User: The target is an Ecp2 effector protein domain-containing protein from Hypocreales.

Target sequence: MYASRLLNLLVAFAAAGAVTAECHDEKVALHCYNGPDDNPQDLTVEDVTYVGNYLRAYGHEVEGGRYFTMTAKHAPDCAEWVLFTHGSVIALAKHIDPKKDSSVLFEDIANTIDGGQQRDEVGPALIQCLADGGSAGVIFNSSKSAYQTDEYRANDYVPEGILIKLVNAAPDEL

Starting minibinder: MEKIKIKFKVLGKPVTMKKEDGTFYARFKNKKGKEKYLYGFDPEVKNDLEKVLKVIKKALKFILKQ

Predicted structure:
Amino acid sequence: MYASRLLNLLVAFAAAGAVTAECHDEKVALHCYNGPDDNPQDLTVEDVTYVGNYLRAYGHEVEGGRYFTMTAKHAPDCAEWVLFTHGSVIALAKHIDPKKDSSVLFEDIANTIDGGQQRDEVGPALIQCLADGGSAGVIFNSSKSAYQTDEYRANDYVPEGILIKLVNAAPDEL
Amino acid sequence: MEKIKIKFKVLGKPVTMKKEDGTFYARFKNKKGKEKYLYGFDPEVKNDLEKVLKVIKKALKFILKQ
């Protein structure tokens, strides 16, 4: 079956179609909501830390919950998901590469939020935005065995394409 | 399985929230007028309609201001 050579041509057209990328309004790099066009979110660092710890624990402890996955089929059109809410913080995920089947460890989402335990391998983290909140693409190491399993490869998952936002969860403005 | 449909406004813009297949989601148009979706994954609130609605409204208020 040699459909792969025809698929290479289709991949080239898909790359050309990606020039019109609908979701690239938002930067993959760390963006704290403290600029002139931003709305600071009035978060607490304590609540951000809790969110990171919760999501890390979820990925380790919940059966079948190791990965957070946003497929093209189930997360189309730059879909956003509420991941977790605690105290002042809502953690959102956005599928910023909606034609890909994006899948990341909850551990890597947590590291993107709080900087993790191995900060030399994790870039700027959302907790650095302090009370303002912000957005960042999930930071991952593609060399981790979790991203190289037979199941991960068989599903054509990629770790790219998920953006995390930390925004205000205050239930009432009254 | 219960189906829910709620219509409301966030910042004057129409939103439809539904529950289908055990998942809440909100359908809305972004600043560019494109139809977009916000889903609820959160295991702490997903089975409490009042909490889900509050969280979705707050999240949409942020998203629509971006």

Expert: Every structure and binding effect described here is computed, not measured.

User: What happens with E to K at position 44 of the binder?

Expert: This mutation is predicted to be deleterious. Loop residue E44 hydrogen bonds to target Y54, while the candidate has no reliable docking. Lysine cannot accept that bond, which may explain the loss.

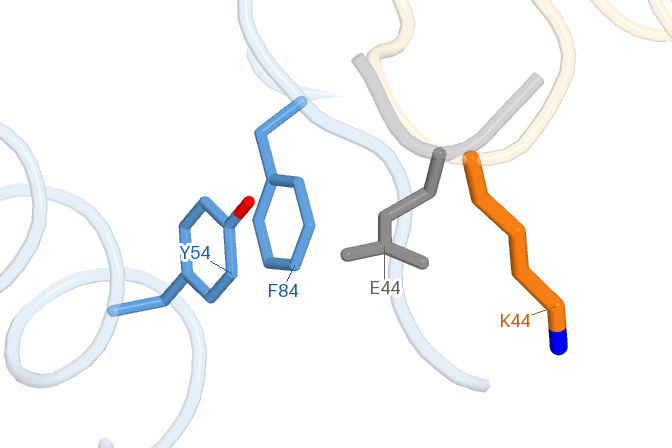
E to K at position 44 near target Y54 and F84, overlaid on the reference pose, with the old side chain gray, the new orange and target residues blue. These views use one predicted model apiece and draw its polar contacts as dashes; only those that persist from model to model count as bonds in the text.

User: And A to D at position 59?

Expert: It is predicted to be damaging. A59, in the binder's helix, grazes target I90 and L92, and with aspartate the placement becomes uncertain. A charge probably sits poorly against these hydrophobic residues.

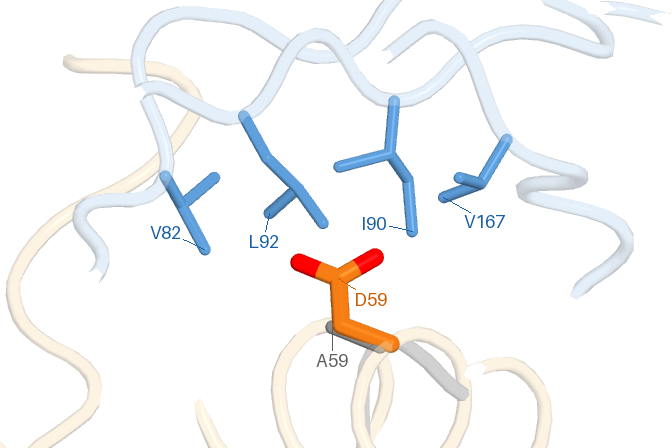
A to D at position 59, overlaid on the reference pose, near target I90 and L92.

User: How does K to R at position 36 fare?

Expert: The change is predicted to be beneficial, and this candidate becomes the reference. K36, on the binder's fourth strand, hydrogen bonds to the backbone of target D77. Arginine forms a salt bridge with target E22 and rests against D77 and C78, plausibly helped by its broad, charged tip.

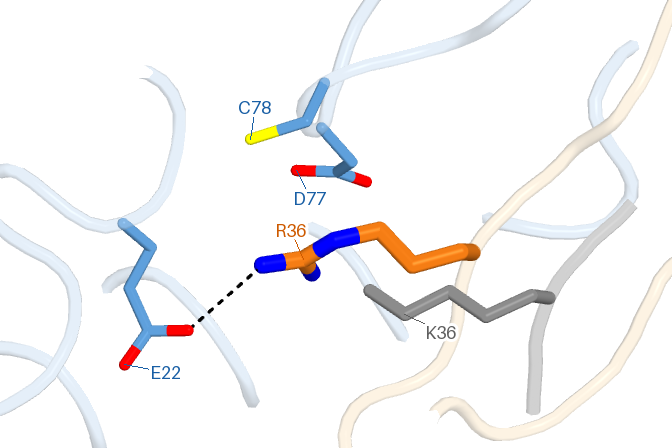
K to R at position 36, with target E22, D77 and C78.

User: What about F to D at position 41?

Expert: It is predicted to be strongly deleterious, leaving no dependable pose. Loop residue F41 only brushes target V82 and L83 in the reference, but in the starting model it nestles among Y58, W81, L83 and F106. Aspartate would likely suit such hydrophobic surroundings badly.

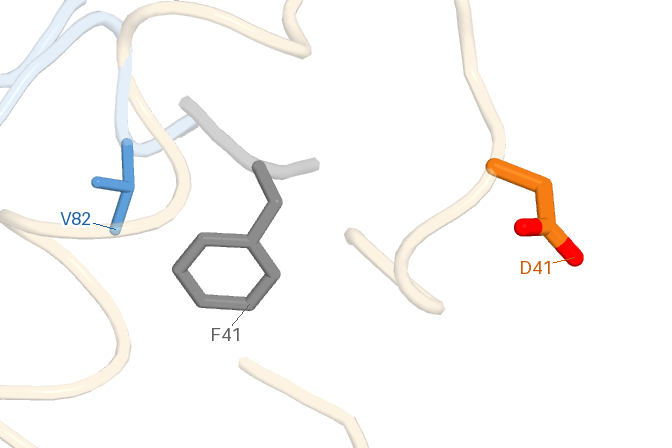
F to D at position 41, overlaid on the reference pose, near target V82.

User: T to K at position 23?

Expert: This is predicted to be severely damaging. T23, on the third strand, lightly touches target W81, and the lysine candidate cannot be placed with confidence. So faint a contact does not explain so large an effect.

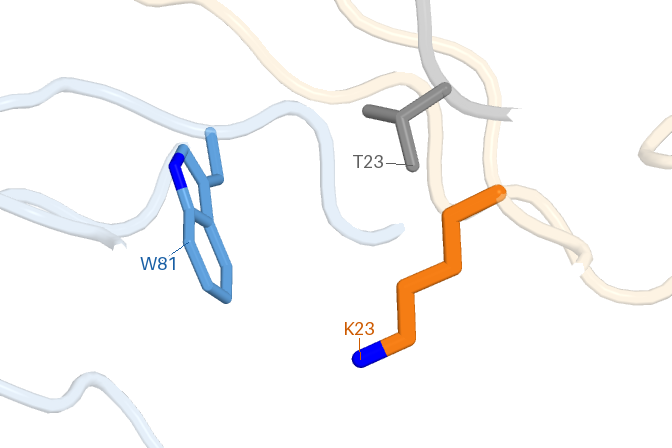
T to K at position 23, with target W81.

User: What does F to Y at position 62 do?

Expert: The added hydroxyl is predicted to be deleterious. Helix residue F62 lies against target Y33, Q41 and V167, whereas tyrosine yields no trustworthy arrangement. The site may lack room for a polar group at the ring's tip.

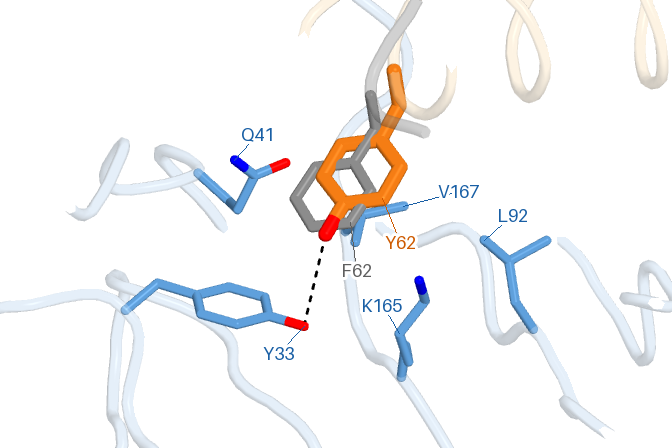
F to Y at position 62, with target Y33, Q41 and V167.

User: And Y to K at position 39?

Expert: Lysine is predicted to be highly damaging, and the docking becomes unreliable. Y39, on the fourth strand, leans on target A79 and W81 while its backbone pairs with E80 and V82. Its ring probably supports that pairing in a way a flexible, charged chain cannot.

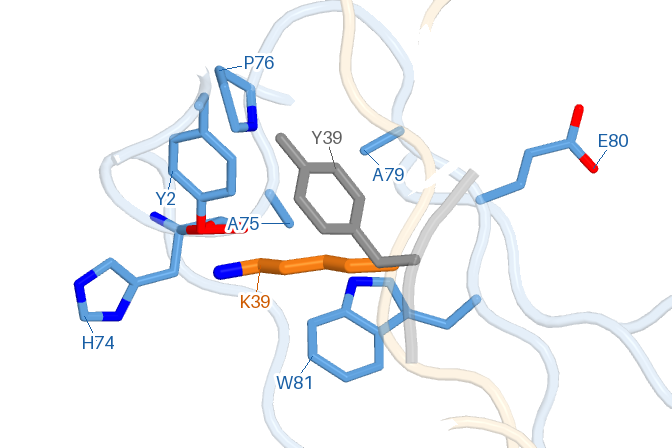
Y to K at position 39, overlaid on the reference pose, near target A79, E80 and W81.

User: How about Y to R at position 37?

Expert: This candidate is predicted to be advantageous and takes over as the reference, keeping R36. Both residues make the same backbone hydrogen bond from the fourth strand to target E80, but arginine also packs against target P76. That extra contact may contribute to the gain.

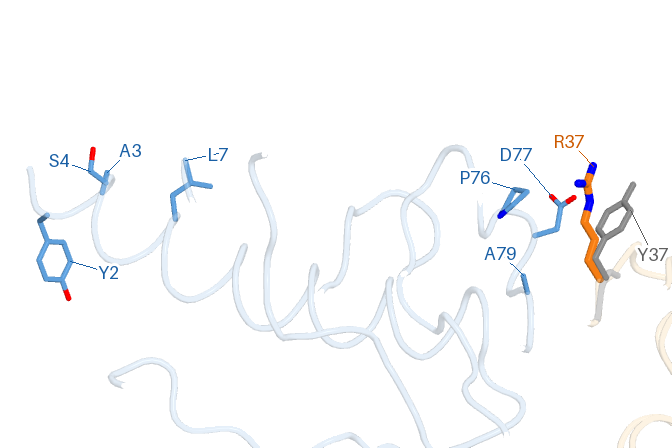
Y to R at position 37, with target P76, D77 and A79.

User: What about F to W at position 62?

Expert: Tryptophan is predicted to be damaging. It retains phenylalanine's packing on target Y33 and V167, adds L92 and K165, and hydrogen bonds to Q41. However, binder I63 loses target L92, and binder Q66 loses its hydrogen bonds to E26 and K165. Together with tyrosine, this suggests that larger rings fit poorly here.

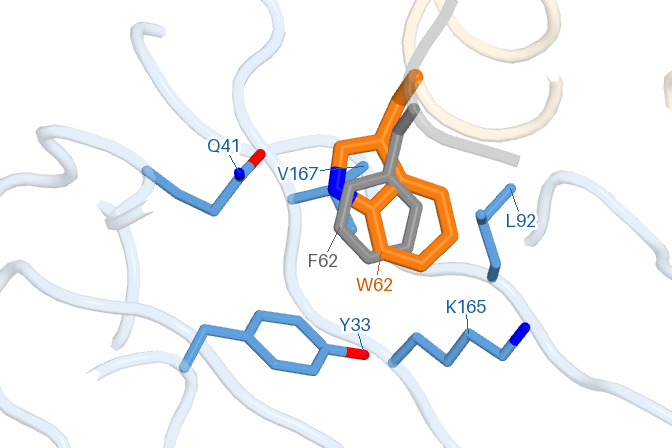
F to W at position 62, with target Y33, Q41, L92, K165 and V167.

User: K to V at position 58?

Expert: The mutation is predicted to be very deleterious. Helix residue K58 rests on target A169 and hydrogen bonds to its backbone, while valine leaves the binding mode unresolved. A short, branched side chain may fail to reach the target and may weaken the helix.

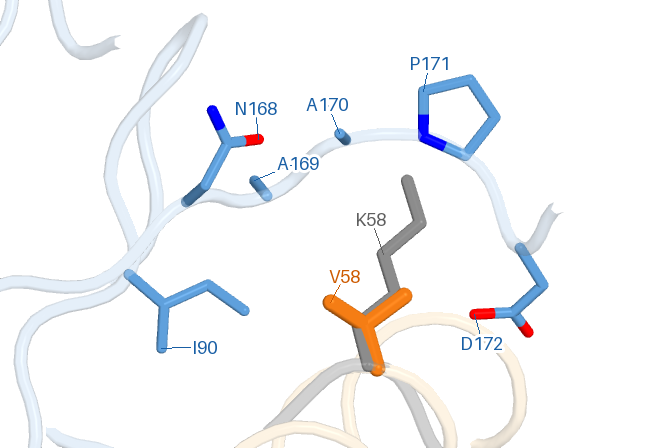
K to V at position 58, with target A169, A170 and D172.

User: What comes of G to V at position 40?

Expert: It is predicted to be strongly beneficial, giving a new reference that retains both arginines. G40 skims target V82, and valine only skims W81 and V82. Elsewhere, though, binder T23 now packs on target W81, binder F41 reaches target F68, and binder D42 gains a backbone hydrogen bond with target L83. Valine favors strand geometry, so it probably steadies the fourth strand and positions its neighbors.

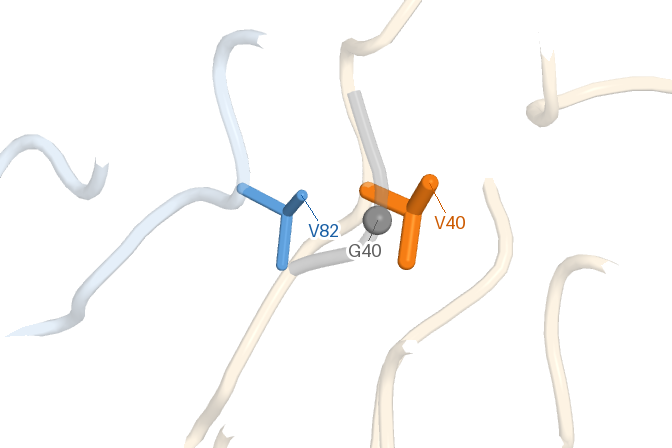
G to V at position 40, with target V82.

User: And V to Y at position 10?

Expert: This is predicted to be neutral, so the reference stays. V10, on the first strand, has no lasting target contact, whereas tyrosine touches and hydrogen bonds to target E173. Binder K54 gains a salt bridge with target D172, and binder K58 trades A169 for D172. The target's tail may be too mobile for these contacts to add much.

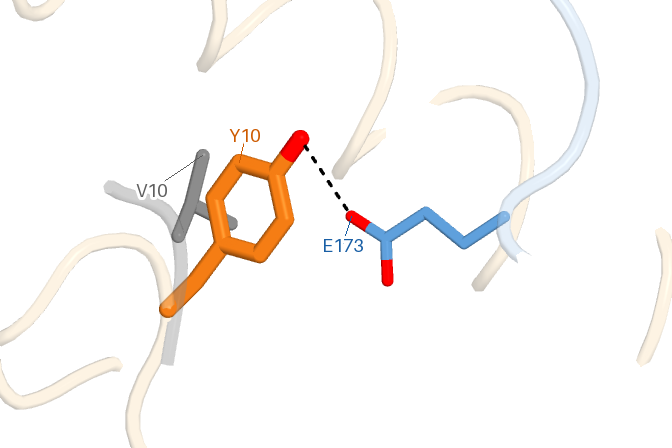
V to Y at position 10, with target E173.

User: What about R to A at position 36?

Expert: Alanine is predicted to be severely deleterious. It loses the salt bridge to target E22 and the hydrogen bond and packing with D77, keeping just a trace of contact with C78. Binder K58 also loses target A170, and a new hydrogen bond from binder K32 to the backbone of target A21 does not compensate. Position 36 appears to need reach and positive charge.

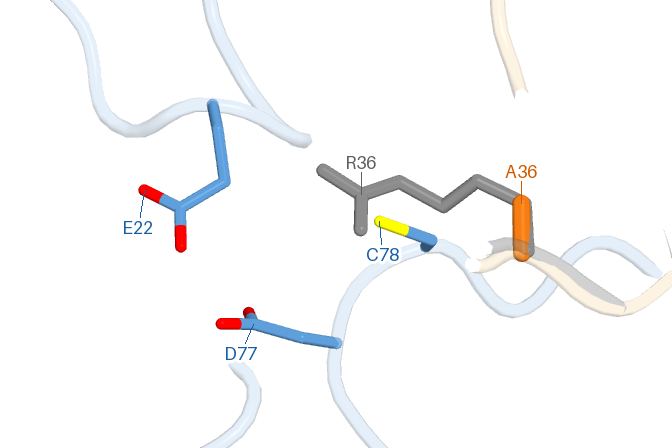
R to A at position 36, with target E22, D77 and C78.

User: How does K to F at position 58 compare?

Expert: It is predicted to be tolerated, with no clear gain, and is not kept. Lysine lies along target A169 and A170, and phenylalanine along A170, E173 and L174. Charge therefore seems dispensable, and valine's problem is more likely its length or branching.

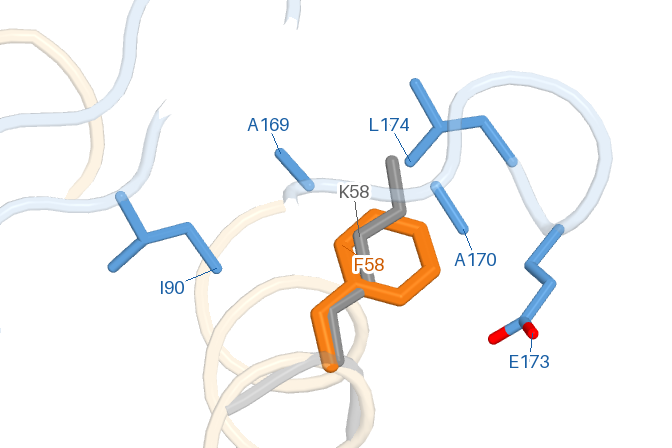
K to F at position 58, with target A169, A170, E173 and L174.

User: L to P at position 38?

Expert: Proline is predicted to be very damaging, with no credible docking. L38 sits against target E80, W81 and V82, amid the strand pairing. Proline lacks a backbone NH and restricts the chain, so it likely distorts the strand as well as removing leucine's packing.

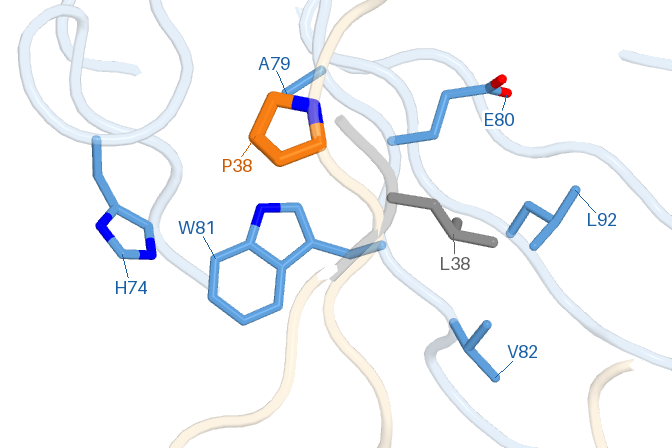
L to P at position 38, overlaid on the reference pose, near target E80, W81 and V82.

User: What does E to R at position 35 do?

Expert: The charge reversal is predicted to be neutral and is not carried forward. E35, on the fourth strand, makes no consistent target contact, and arginine merely grazes target D77. The position seems peripheral.

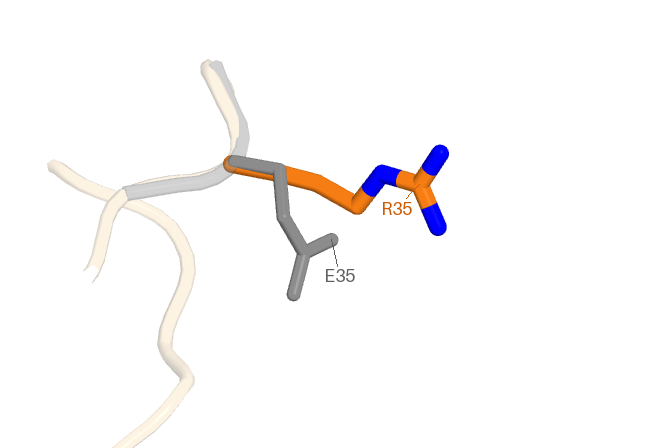
E to R at position 35, with no target residue close enough to draw.

User: And D to Q at position 42?

Expert: Glutamine is predicted to be deleterious. It keeps contact with target F84 and the T85 backbone and adds a hydrogen bond to T85 itself, but loses aspartate's backbone bonds with V82 and L83 and its packing on L83. Binder V40 gains target V82 and binder K58 forms a salt bridge with D172, while binder T23 loses W81 and L38 loses V82. The shorter aspartate may hold this loop in better alignment.

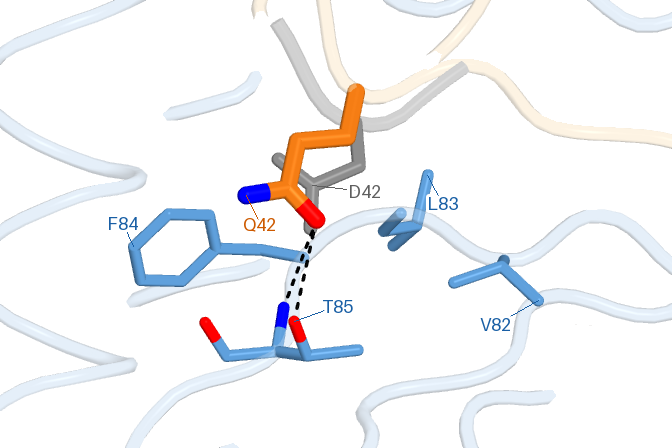
D to Q at position 42, with target V82, L83, F84 and T85.

User: What about K to S at position 34?

Expert: Serine is predicted to be tolerated, leaving the reference unchanged. K34, on the fourth strand, only just reaches target E22, and serine has no persistent contact, so there appears to be little to lose.

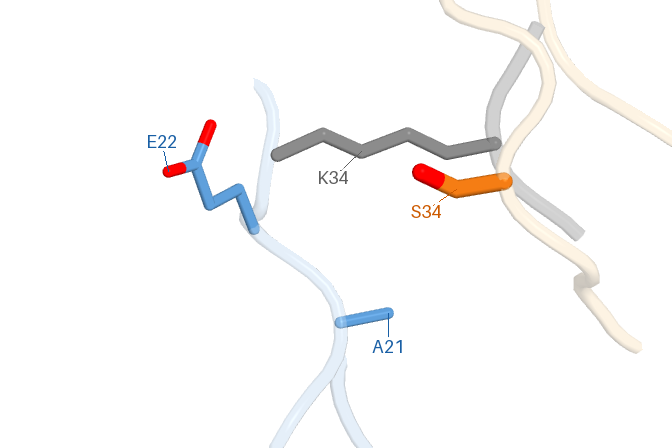
K to S at position 34, with target A21 and E22.

User: Which design is best overall, and what does this target want?

Expert: The best combines K to R at position 36, Y to R at position 37 and G to V at position 40. It is predicted to bind far better than the start, with a confidently modelled interface.

Its sequence: MEKIKIKFKVLGKPVTMKKEDGTFYARFKNKKGKERRLYVFDPEVKNDLEKVLKVIKKALKFILKQ

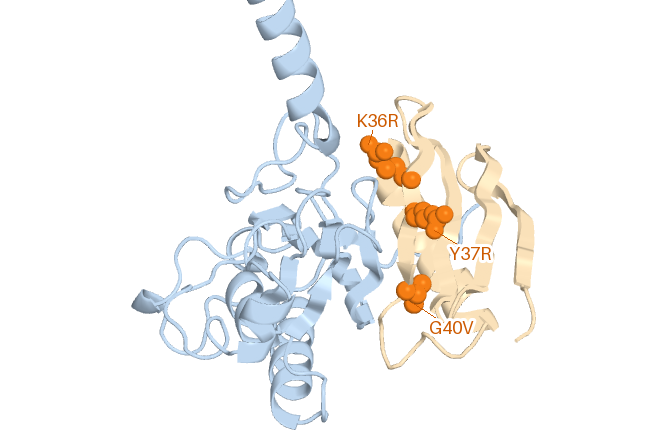
The final complex, with the target pale blue, the binder pale orange and side chains that differ from the start as orange spheres.

The predictions favor a firm binder strand and adjoining loop paired with the backbone of target E80 to L83. They prefer arginine at 36 for target E22 and D77, arginine at 37, and valine over glycine at 40. Binder L38, Y39 and F41 supply hydrophobic packing around target W81, with F41 also meeting Y58, F68 and F106. D42 aligns the loop, and E44 hydrogen bonds to target Y54.

On the helix, the models place hydrophobic V55 and I63 against target I90 and L92, respectively. They favor small A59, phenylalanine at 62 and a side chain with reach at 58, while Q66 bonds to target E26 and K165.

They disfavor proline at 38, lysine at 23, 39 or 44, aspartate at 41 or 59, alanine at 36, glutamine at 42, valine at 58 and larger rings at 62. The mutations tried at 10, 34 and 35 make little predicted difference.